# A nanobody interface on a NadR/Ttd14 AAA domain-containing protein

The surface covered by the binder lies toward the C-terminal end of the target, a NadR/Ttd14 AAA domain-containing protein from a Chloroflexota bacterium. It comprises a strand, its flanking segments and a nearby helix. The binder is a nanobody of 118 residues.

Target sequence: MKDDDPARASQPEHTPLIAIVGPCASGKTTLASALRDQGYNARAIAQEHSNIRDLWQKFSHADVLVYLDVSLEGTRERRPAGRFDQERLAIQTKRLGHARQHSDLYIHTDHLRREDVLDYVLAYLGDQQAS

Starting nanobody: QVQLQESGGGLVQAGGSLRLSCAASGTSVSINNMGWYRQAPGKEREFVATIFRIGTILYADSVKGRFTISRDNAKNTVYLQMNSLKPEDTAVYYCAVDDKSDGHKQYWGQGTQVTVSS

Predicted complex (target, then binder):
């Protein structure tokens, strides 16, 4: 795909960095991959495994922070063979506290399909470009 | 204490319209993500519509073009205008808030029954 395509002329000269965080099984890697397929610079950041309060901020200059949340019930449905429990989710949620407070987009994913989550993020990004 | 109170449900013929209301207290509809969900008997609760704090709106594919979510910040209320109703829209409709001041904890209303007759 060549950069001189007229449809691509509307994209930012430097692509905004979209950081995606959330507990295990929240779908952050799937969302990052889907956004990259759409041409966005998206990264899933392992904040849920880090004791560094603001890992998402220290090693990237994210222009958009997306927080994907999921309940224990949702986690168990997505990873039925896992030993994930309320204690592990609480630990990850604590590690995610700073990111949750600073998120530009917070999405509770339990009742959403992957496509719904992607559509929300794309709508937000499209509104930012159109304004 | 966050509380959500739905109203406006009822019995309506197919093709008809209803407007649901969700009055919030203990939180603000203007700074939170507000959503409508529904649950038919024997089925899992499913997403219907969300109005996000930033103003972006998302609809489930099954209701696009027929339903409209909106909010009135002065009344601290969210609405769901449901047009062209179908029997498959029959469900208990729930309002939900992701309360930003409480770590985005999700609170639910009690639900309001919508029944669409053919």
């Amino acid at each position: 795909m060549k950069d001189d395509d007229p449809a691509r002329a509307s994209q930012p000269e430097h692509t905004p960095l979209i950081a995606i965080v959330g507990p295990c099984a929240s779908g952050k890697t799937t969302l990052a991959s889907a956004l990259r397929d759409q041409g966005y610079n998206a990264r899933a950041i392992a904040q849920e495994h880090s004791n560094i309060r603001d890992l998402w901020q220290k090693f990237s200059h994210a222009d958009v922070l997306v927080y994907l949340d999921v309940s224990l019930e949702g986690t168990r449905e997505r990873r039925p063979a896992g030993r994930f429990d309320q204690e592990r989710l609480a630990i990850q949620t604590k590690r995610l506290g700073h990111a949750r407070q600073h998120s530009d987009l917070y999405i509770h994913t339990d009742h959403l399909r992957r496509e719904d989550v992607l559509d929300y993020v794309l709508a937000y990004l499209g509104d930012q470009q159109a304004s | 204490q966050v509380q959500l109170q739905e109203s406006g449900g009822g019995l309506v013929q197919a093709g008809g319209s209803l407007r649901l209301s969700c009055a919030a207290s203990g939180t603000s509809v203007s700074i939170n993500n507000m959503g409508w969900y529904r649950q038919a008997p024997g089925k899992e609760r499913e997403f219907v519509a969300t109005i996000f704090r930033i103003g972006t709106i998302l609809y489930a594919d099954s209701v696009k073009g027929r339903f409209t979510i909106s909010r009135d910040n002065a009344k601290n209320t969210v609405y769901l205008q449901m047009n062209s109703l179908k029997p498959e829209d029959t469900a208990v409709y729930y309002c939900a808030v992701d309360d930003k001041s409480d770590g985005h904890k999700q609170y639910w209303g009690q639900g309001t029954q919508v029944t669409v007759s053919s």

Both chains are numbered sequentially, without an antibody scheme. At the start, the binder's CDR2 loop rests against target Tyr120 and Tyr124 on the helix, and CDR3 against target Tyr106 and His108 on the strand. The framework reaches target His111, Leu112 and Arg113.

All structures and outcomes described here are computed, and none is measured. Each trial edits the best design so far, called the reference, and is compared with it.

## CDR2 and CDR3 across the strand and helix

In trial 1, Arg53Thr is predicted to leave the binder holding the target about as tightly as before. In CDR2, Arg53 hydrogen bonds to the backbone of target Asp104, whereas threonine finds no lasting partner. Some other contacts lapse, but new ones form with target His111 and Tyr120 and may compensate. The starting design remains the reference.

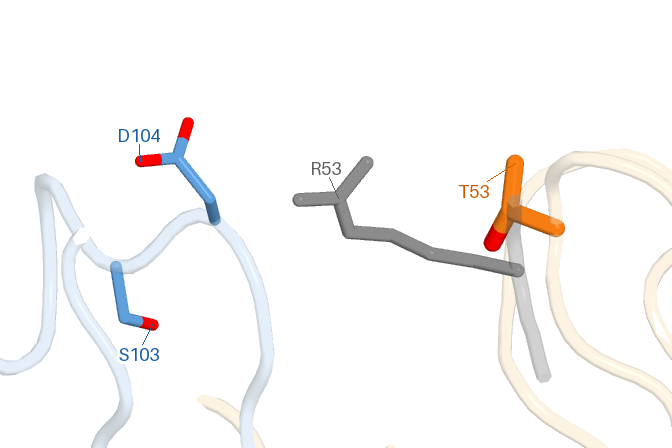
Arg53Thr beside target Ser103 and Asp104, with the old side chain gray, the new one orange and target residues blue. Throughout, dashed lines are the polar contacts of just the one model drawn; the description keeps to bonds found in a majority of the models.

Following Asp98Leu in trial 2, the target is expected to be bound far less well. Asp98, in CDR3, lies against target Tyr106 and His108, but the leucine variant cannot be placed reliably on the target. This suggests that the site favors a small polar side chain, and Asp98 stays.

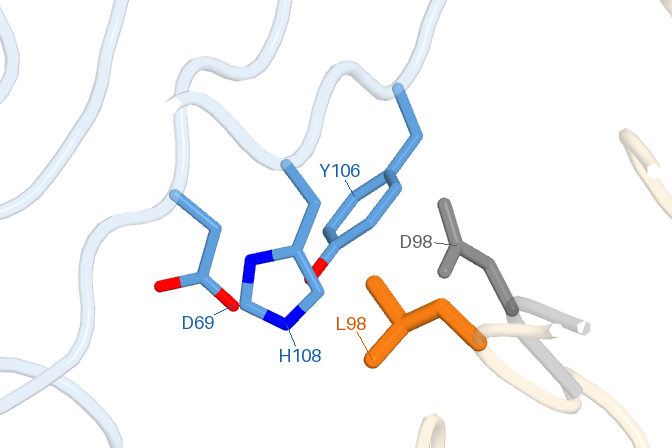
Asp98Leu, laid onto the earlier design's pose, with target Asp69, Tyr106 and His108.

Trial 3, Leu58Arg, is modelled as affinity-enhancing. Leu58 of CDR2 sits against target Asp116 and Asp119, an awkward setting for a hydrocarbon. With arginine the binder shifts, and the long side chain lies along target Tyr120 and Ala123. Binder Phe52 gains contact with target Leu105 and Ala123, and binder Glu44 no longer lies near the like charge of target Glu77. The benefit may come from this whole rearrangement, and the variant becomes the reference.

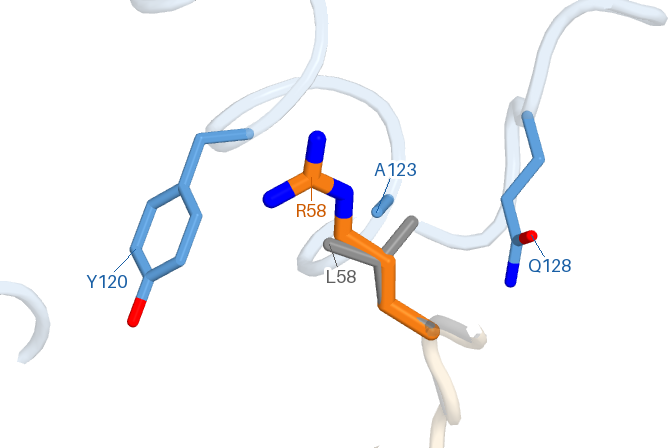
Leu58Arg, with the old binder laid onto the new pose, near target Tyr120, Ala123 and Gln128.

In trial 4, Lys100Arg is predicted to make the binder hold the target more tightly. This CDR3 position keeps its salt bridge to target Asp104 and trades contact with target His102 for a hydrogen bond to the backbone of target Ser103. Arginine's broad guanidinium group plausibly serves both partners at once. Binder Asp98 and Gln106 also gain hydrogen bonds to target His108, and the edit is carried forward.

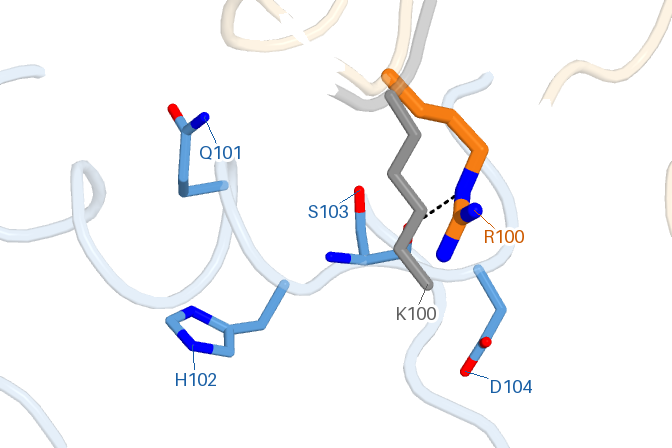
Lys100Arg with target Gln101, His102, Ser103 and Asp104.

## The strand and the target's C-terminal segment

Following Asn33Ile and Phe52Tyr together in trial 5, binding is expected to be far weaker. In the reference, Asn33 of CDR1 hydrogen bonds to the backbone of target Asp104, and Phe52 of CDR2 nestles among target Leu105, Tyr120, Ala123 and Tyr124. No dependable arrangement emerges for the variant. Either edit could be responsible, and neither is kept.

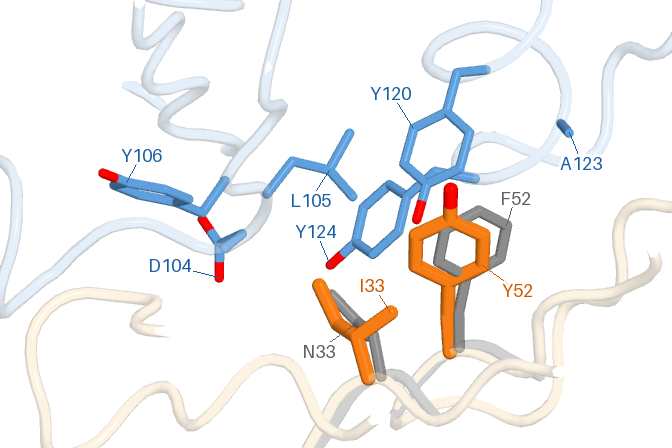
Phe52Tyr and Asn33Ile, laid onto the earlier design's pose, with target Asp104, Leu105, Tyr106, Tyr120, Ala123 and Tyr124.

Trial 6, Asp98Tyr, is computed to be strongly affinity-lowering. Binder Asp98 now hydrogen bonds to target His108 as well as touching it, and with tyrosine the binder's placement becomes uncertain. As with leucine, a bulkier, uncharged group seems a poor substitute for the short carboxylate. The reference is unchanged.

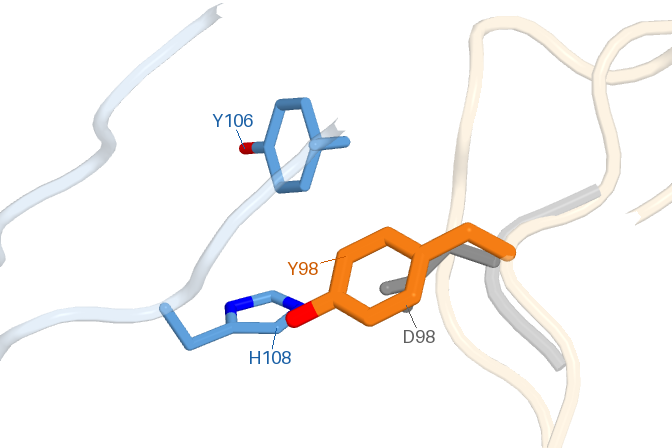
Asp98Tyr, laid onto the earlier design's pose, with target Tyr106 and His108.

In trial 7, Asn33Asp and Ile57Leu are together predicted to tighten binding. Binder residue 33 gives up its hydrogen bond to the backbone of target Asp104 and only grazes target Leu105. Residue 57, in CDR2, keeps its backbone hydrogen bond to target Gln128. Binder Arg100 picks up the backbone of target Asp104, while binder His104 and Gln106 lose hydrogen bonds. These exchanges do not clearly explain the gain or assign it to either edit. Both enter the reference.

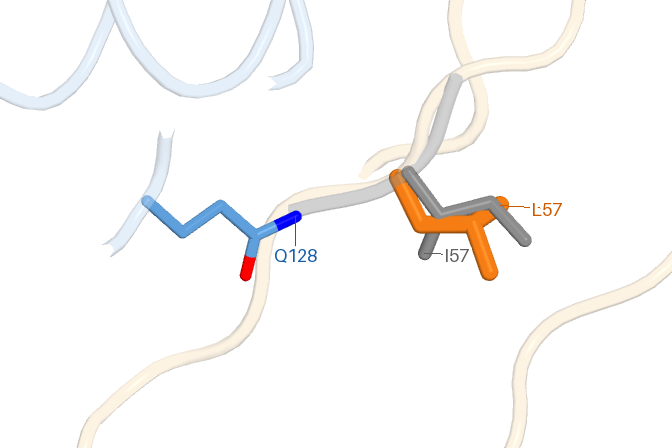
Ile57Leu with target Gln128.

Following Leu57Ile in trial 8, the target is expected to be bound less well than by the reference. This reversal isolates binder position 57 and indicates that leucine contributes, at least alongside Asp33. The contacts do not show why: the backbone bond to target Gln128 persists, and binder Arg53 even gains a hydrogen bond to the backbone of target Asp104. Leu57 is retained.

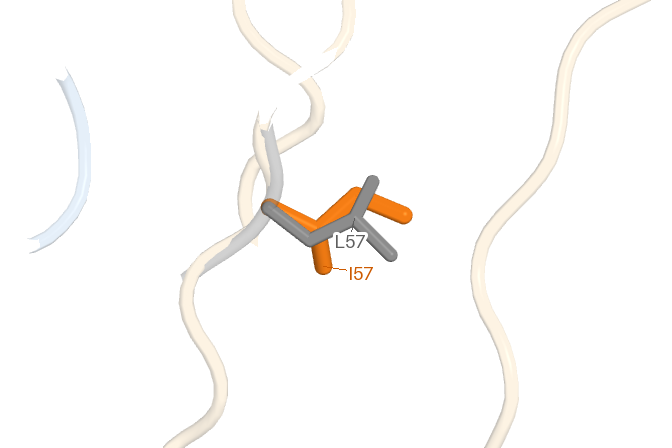
Leu57Ile, with no target residue near enough to be drawn.

## Charged contacts along the strand and its loop

Trial 9, Arg53Ala, is modelled as sharply affinity-lowering. Binder Arg53 forms a salt bridge with target Asp104, while alanine makes no stable contact. In CDR3, Asp98, Arg100 and His104 lose contacts too. Threonine is tolerated here in the starting design, where Arg53 bonds only to backbone, so the arginine's value may depend on the later pose and its salt bridge. Arg53 stays.

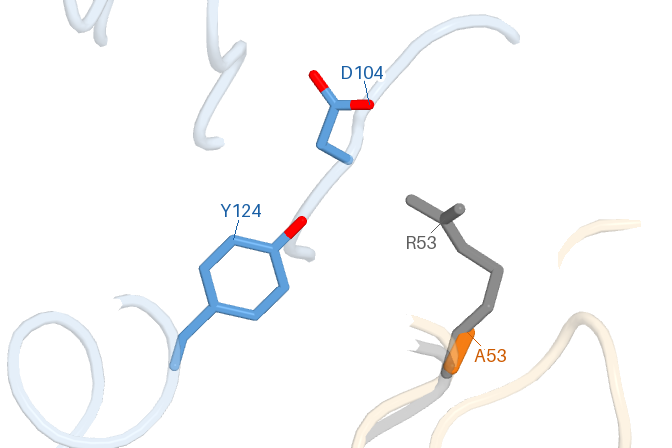
Arg53Ala with target Asp104 and Tyr124.

In trial 10, Ile54Asn with Asp98Glu is predicted to leave binding much looser. Asn54 in CDR2 preserves isoleucine's contact with target Tyr124 and adds a hydrogen bond to its backbone. Binder Glu98 still touches target Tyr106 but loses target His108 altogether. That loss would fit the earlier trials at position 98, although the effects of the two edits cannot be separated. Both are dropped.

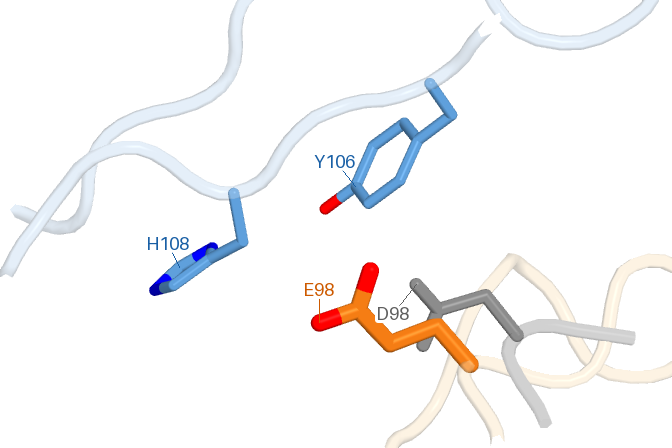
Asp98Glu with target Tyr106 and His108.

## CDR2 on the helix face

Following Thr56Leu and Arg58Ile in trial 11, the target is expected to be bound less well. Binder Thr56 rests on target Tyr124 and hydrogen bonds to its backbone, whereas leucine lies against target Asp119 and Tyr120. Binder residue 58 moves from target Tyr120 and Ala123 to Asp116. As the binder shifts, its Phe52 loses target Leu105, Ala123 and Tyr124, which new contacts from its Asp33 and Phe47 apparently fail to offset. Neither edit is carried forward.

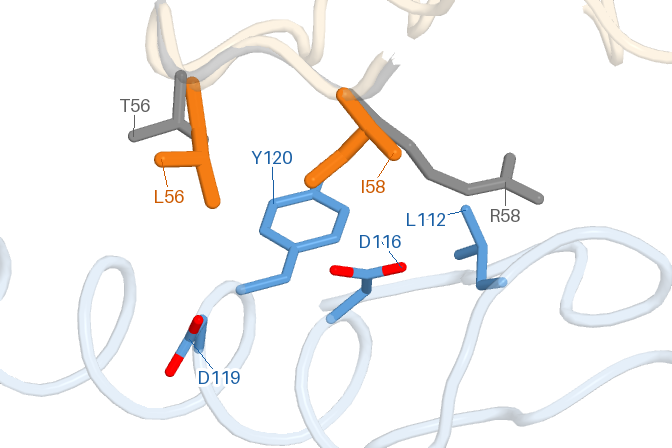
Thr56Leu and Arg58Ile, with the old binder laid onto the new pose, near target Leu112, Asp116, Asp119 and Tyr120.

Trial 12, Thr56Ile alone, is computed to lower affinity greatly. Isoleucine is branched like threonine but has no hydroxyl, and it touches target Ala123 instead of bonding to target Tyr124. The binder again shifts, and Phe52 loses the same partners. Both trials at position 56 are consistent with the hydroxyl holding CDR2 in register on the helix, and Thr56 remains.

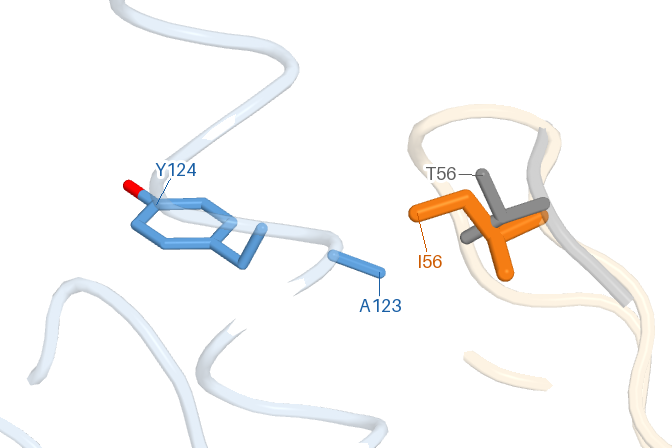
Thr56Ile, with the old binder laid onto the new pose, near target Ala123 and Tyr124.

In trial 13, Phe52Tyr is predicted to leave the binder holding the target far less tightly. The ring keeps its neighbors and adds a hydrogen bond to the backbone of target Tyr120, while binder Thr56 stops resting on target Tyr124. Burying a hydroxyl in this largely nonpolar patch may cost more than the bond returns, though the contacts hardly explain so large a loss. Phe52 is kept.

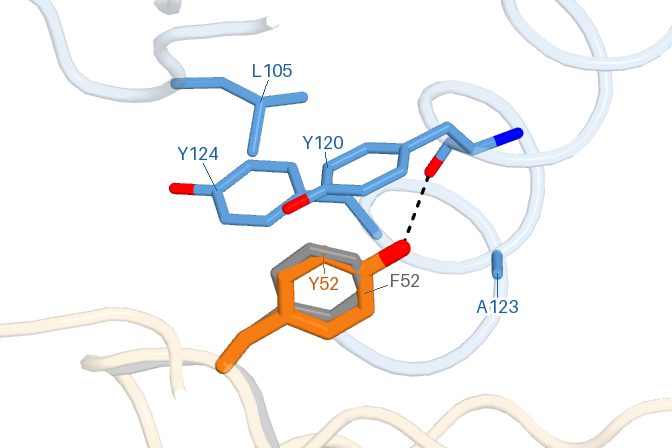
Phe52Tyr with target Leu105, Tyr120, Ala123 and Tyr124.

## CDR1 and CDR3 at the start of the strand

Following Arg100Asn in trial 14, weaker binding is expected. Binder Arg100 hydrogen bonds to the backbone of target Ser103 and Asp104, whereas asparagine holds no persistent contact. Since lysine also reaches this loop, length and positive charge probably both matter. The reference keeps its arginine.

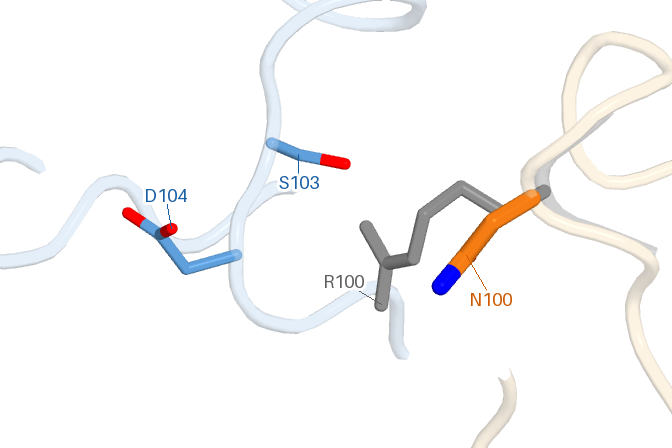
Arg100Asn with target Ser103 and Asp104.

Trial 15, Asp33Ser, is modelled as strongly affinity-lowering. Binder Asp33 only brushes target Leu105 and serine has no stable partner, so direct contact explains little. However, binder Arg100 loses the bond to the backbone of target Asp104 that appears in trial 7. The carboxylate may therefore help orient that arginine in a way that asparagine and serine do not. Asp33 stays.

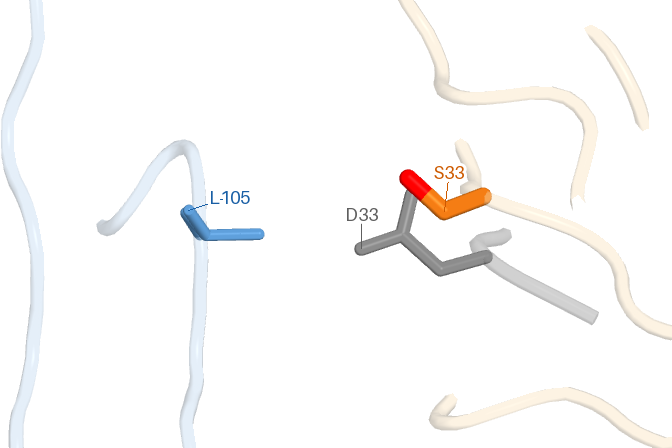
Asp33Ser with target Leu105.

In trial 16, Gly103Glu is predicted to leave binding about as tight as before. Either residue at this CDR3 position hydrogen bonds through its backbone to the target's Arg100, which may be why the added side chain matters little. The reference is unchanged.

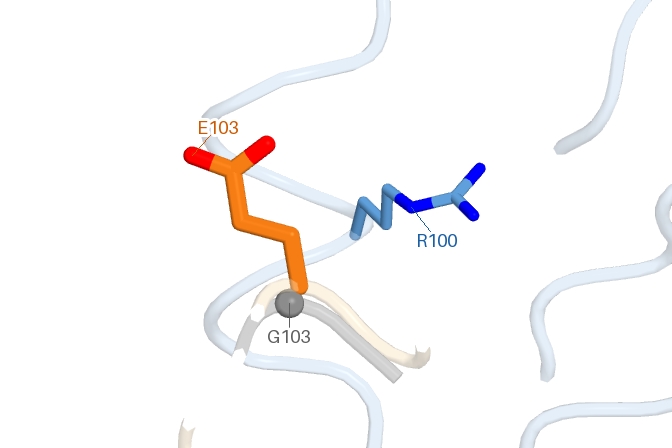
Gly103Glu with target Arg100.

## The interface as a whole

The best design overall is that of trial 7, carrying Asn33Asp, Ile57Leu, Leu58Arg and Lys100Arg. It is predicted to bind far better than the starting nanobody, and its interface is modelled with confidence.

Final nanobody: QVQLQESGGGLVQAGGSLRLSCAASGTSVSINDMGWYRQAPGKEREFVATIFRIGTLRYADSVKGRFTISRDNAKNTVYLQMNSLKPEDTAVYYCAVDDRSDGHKQYWGQGTQVTVSS

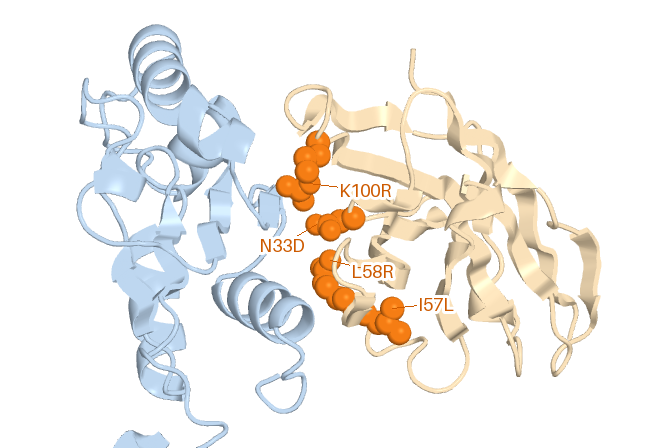
The whole final complex, with the target pale blue, the binder pale orange and side chains that differ from the start as orange spheres.

On the target helix, the predictions favor phenylalanine at binder position 52, set among target Leu105, Tyr120, Ala123 and Tyr124. Around it, they favor Thr56 for its hydrogen bond to the helix backbone, a long Arg58 lying along the helix, and leucine over isoleucine at 57. On the strand and its loop, they favor a short, acidic Asp98 facing target His108, and arginines at binder positions 53 and 100 around target Asp104. Binder Asp33 seems to help indirectly, while position 103 accepts glycine or glutamate.

The predictions argue against enlarging binder residue 98, adding a hydroxyl at 52, making 56 purely hydrophobic, or replacing Asp33, Arg53 or Arg100 with short neutral residues in this pose. They also disfavor edits that draw Phe52 away from its patch, even when new contacts form elsewhere.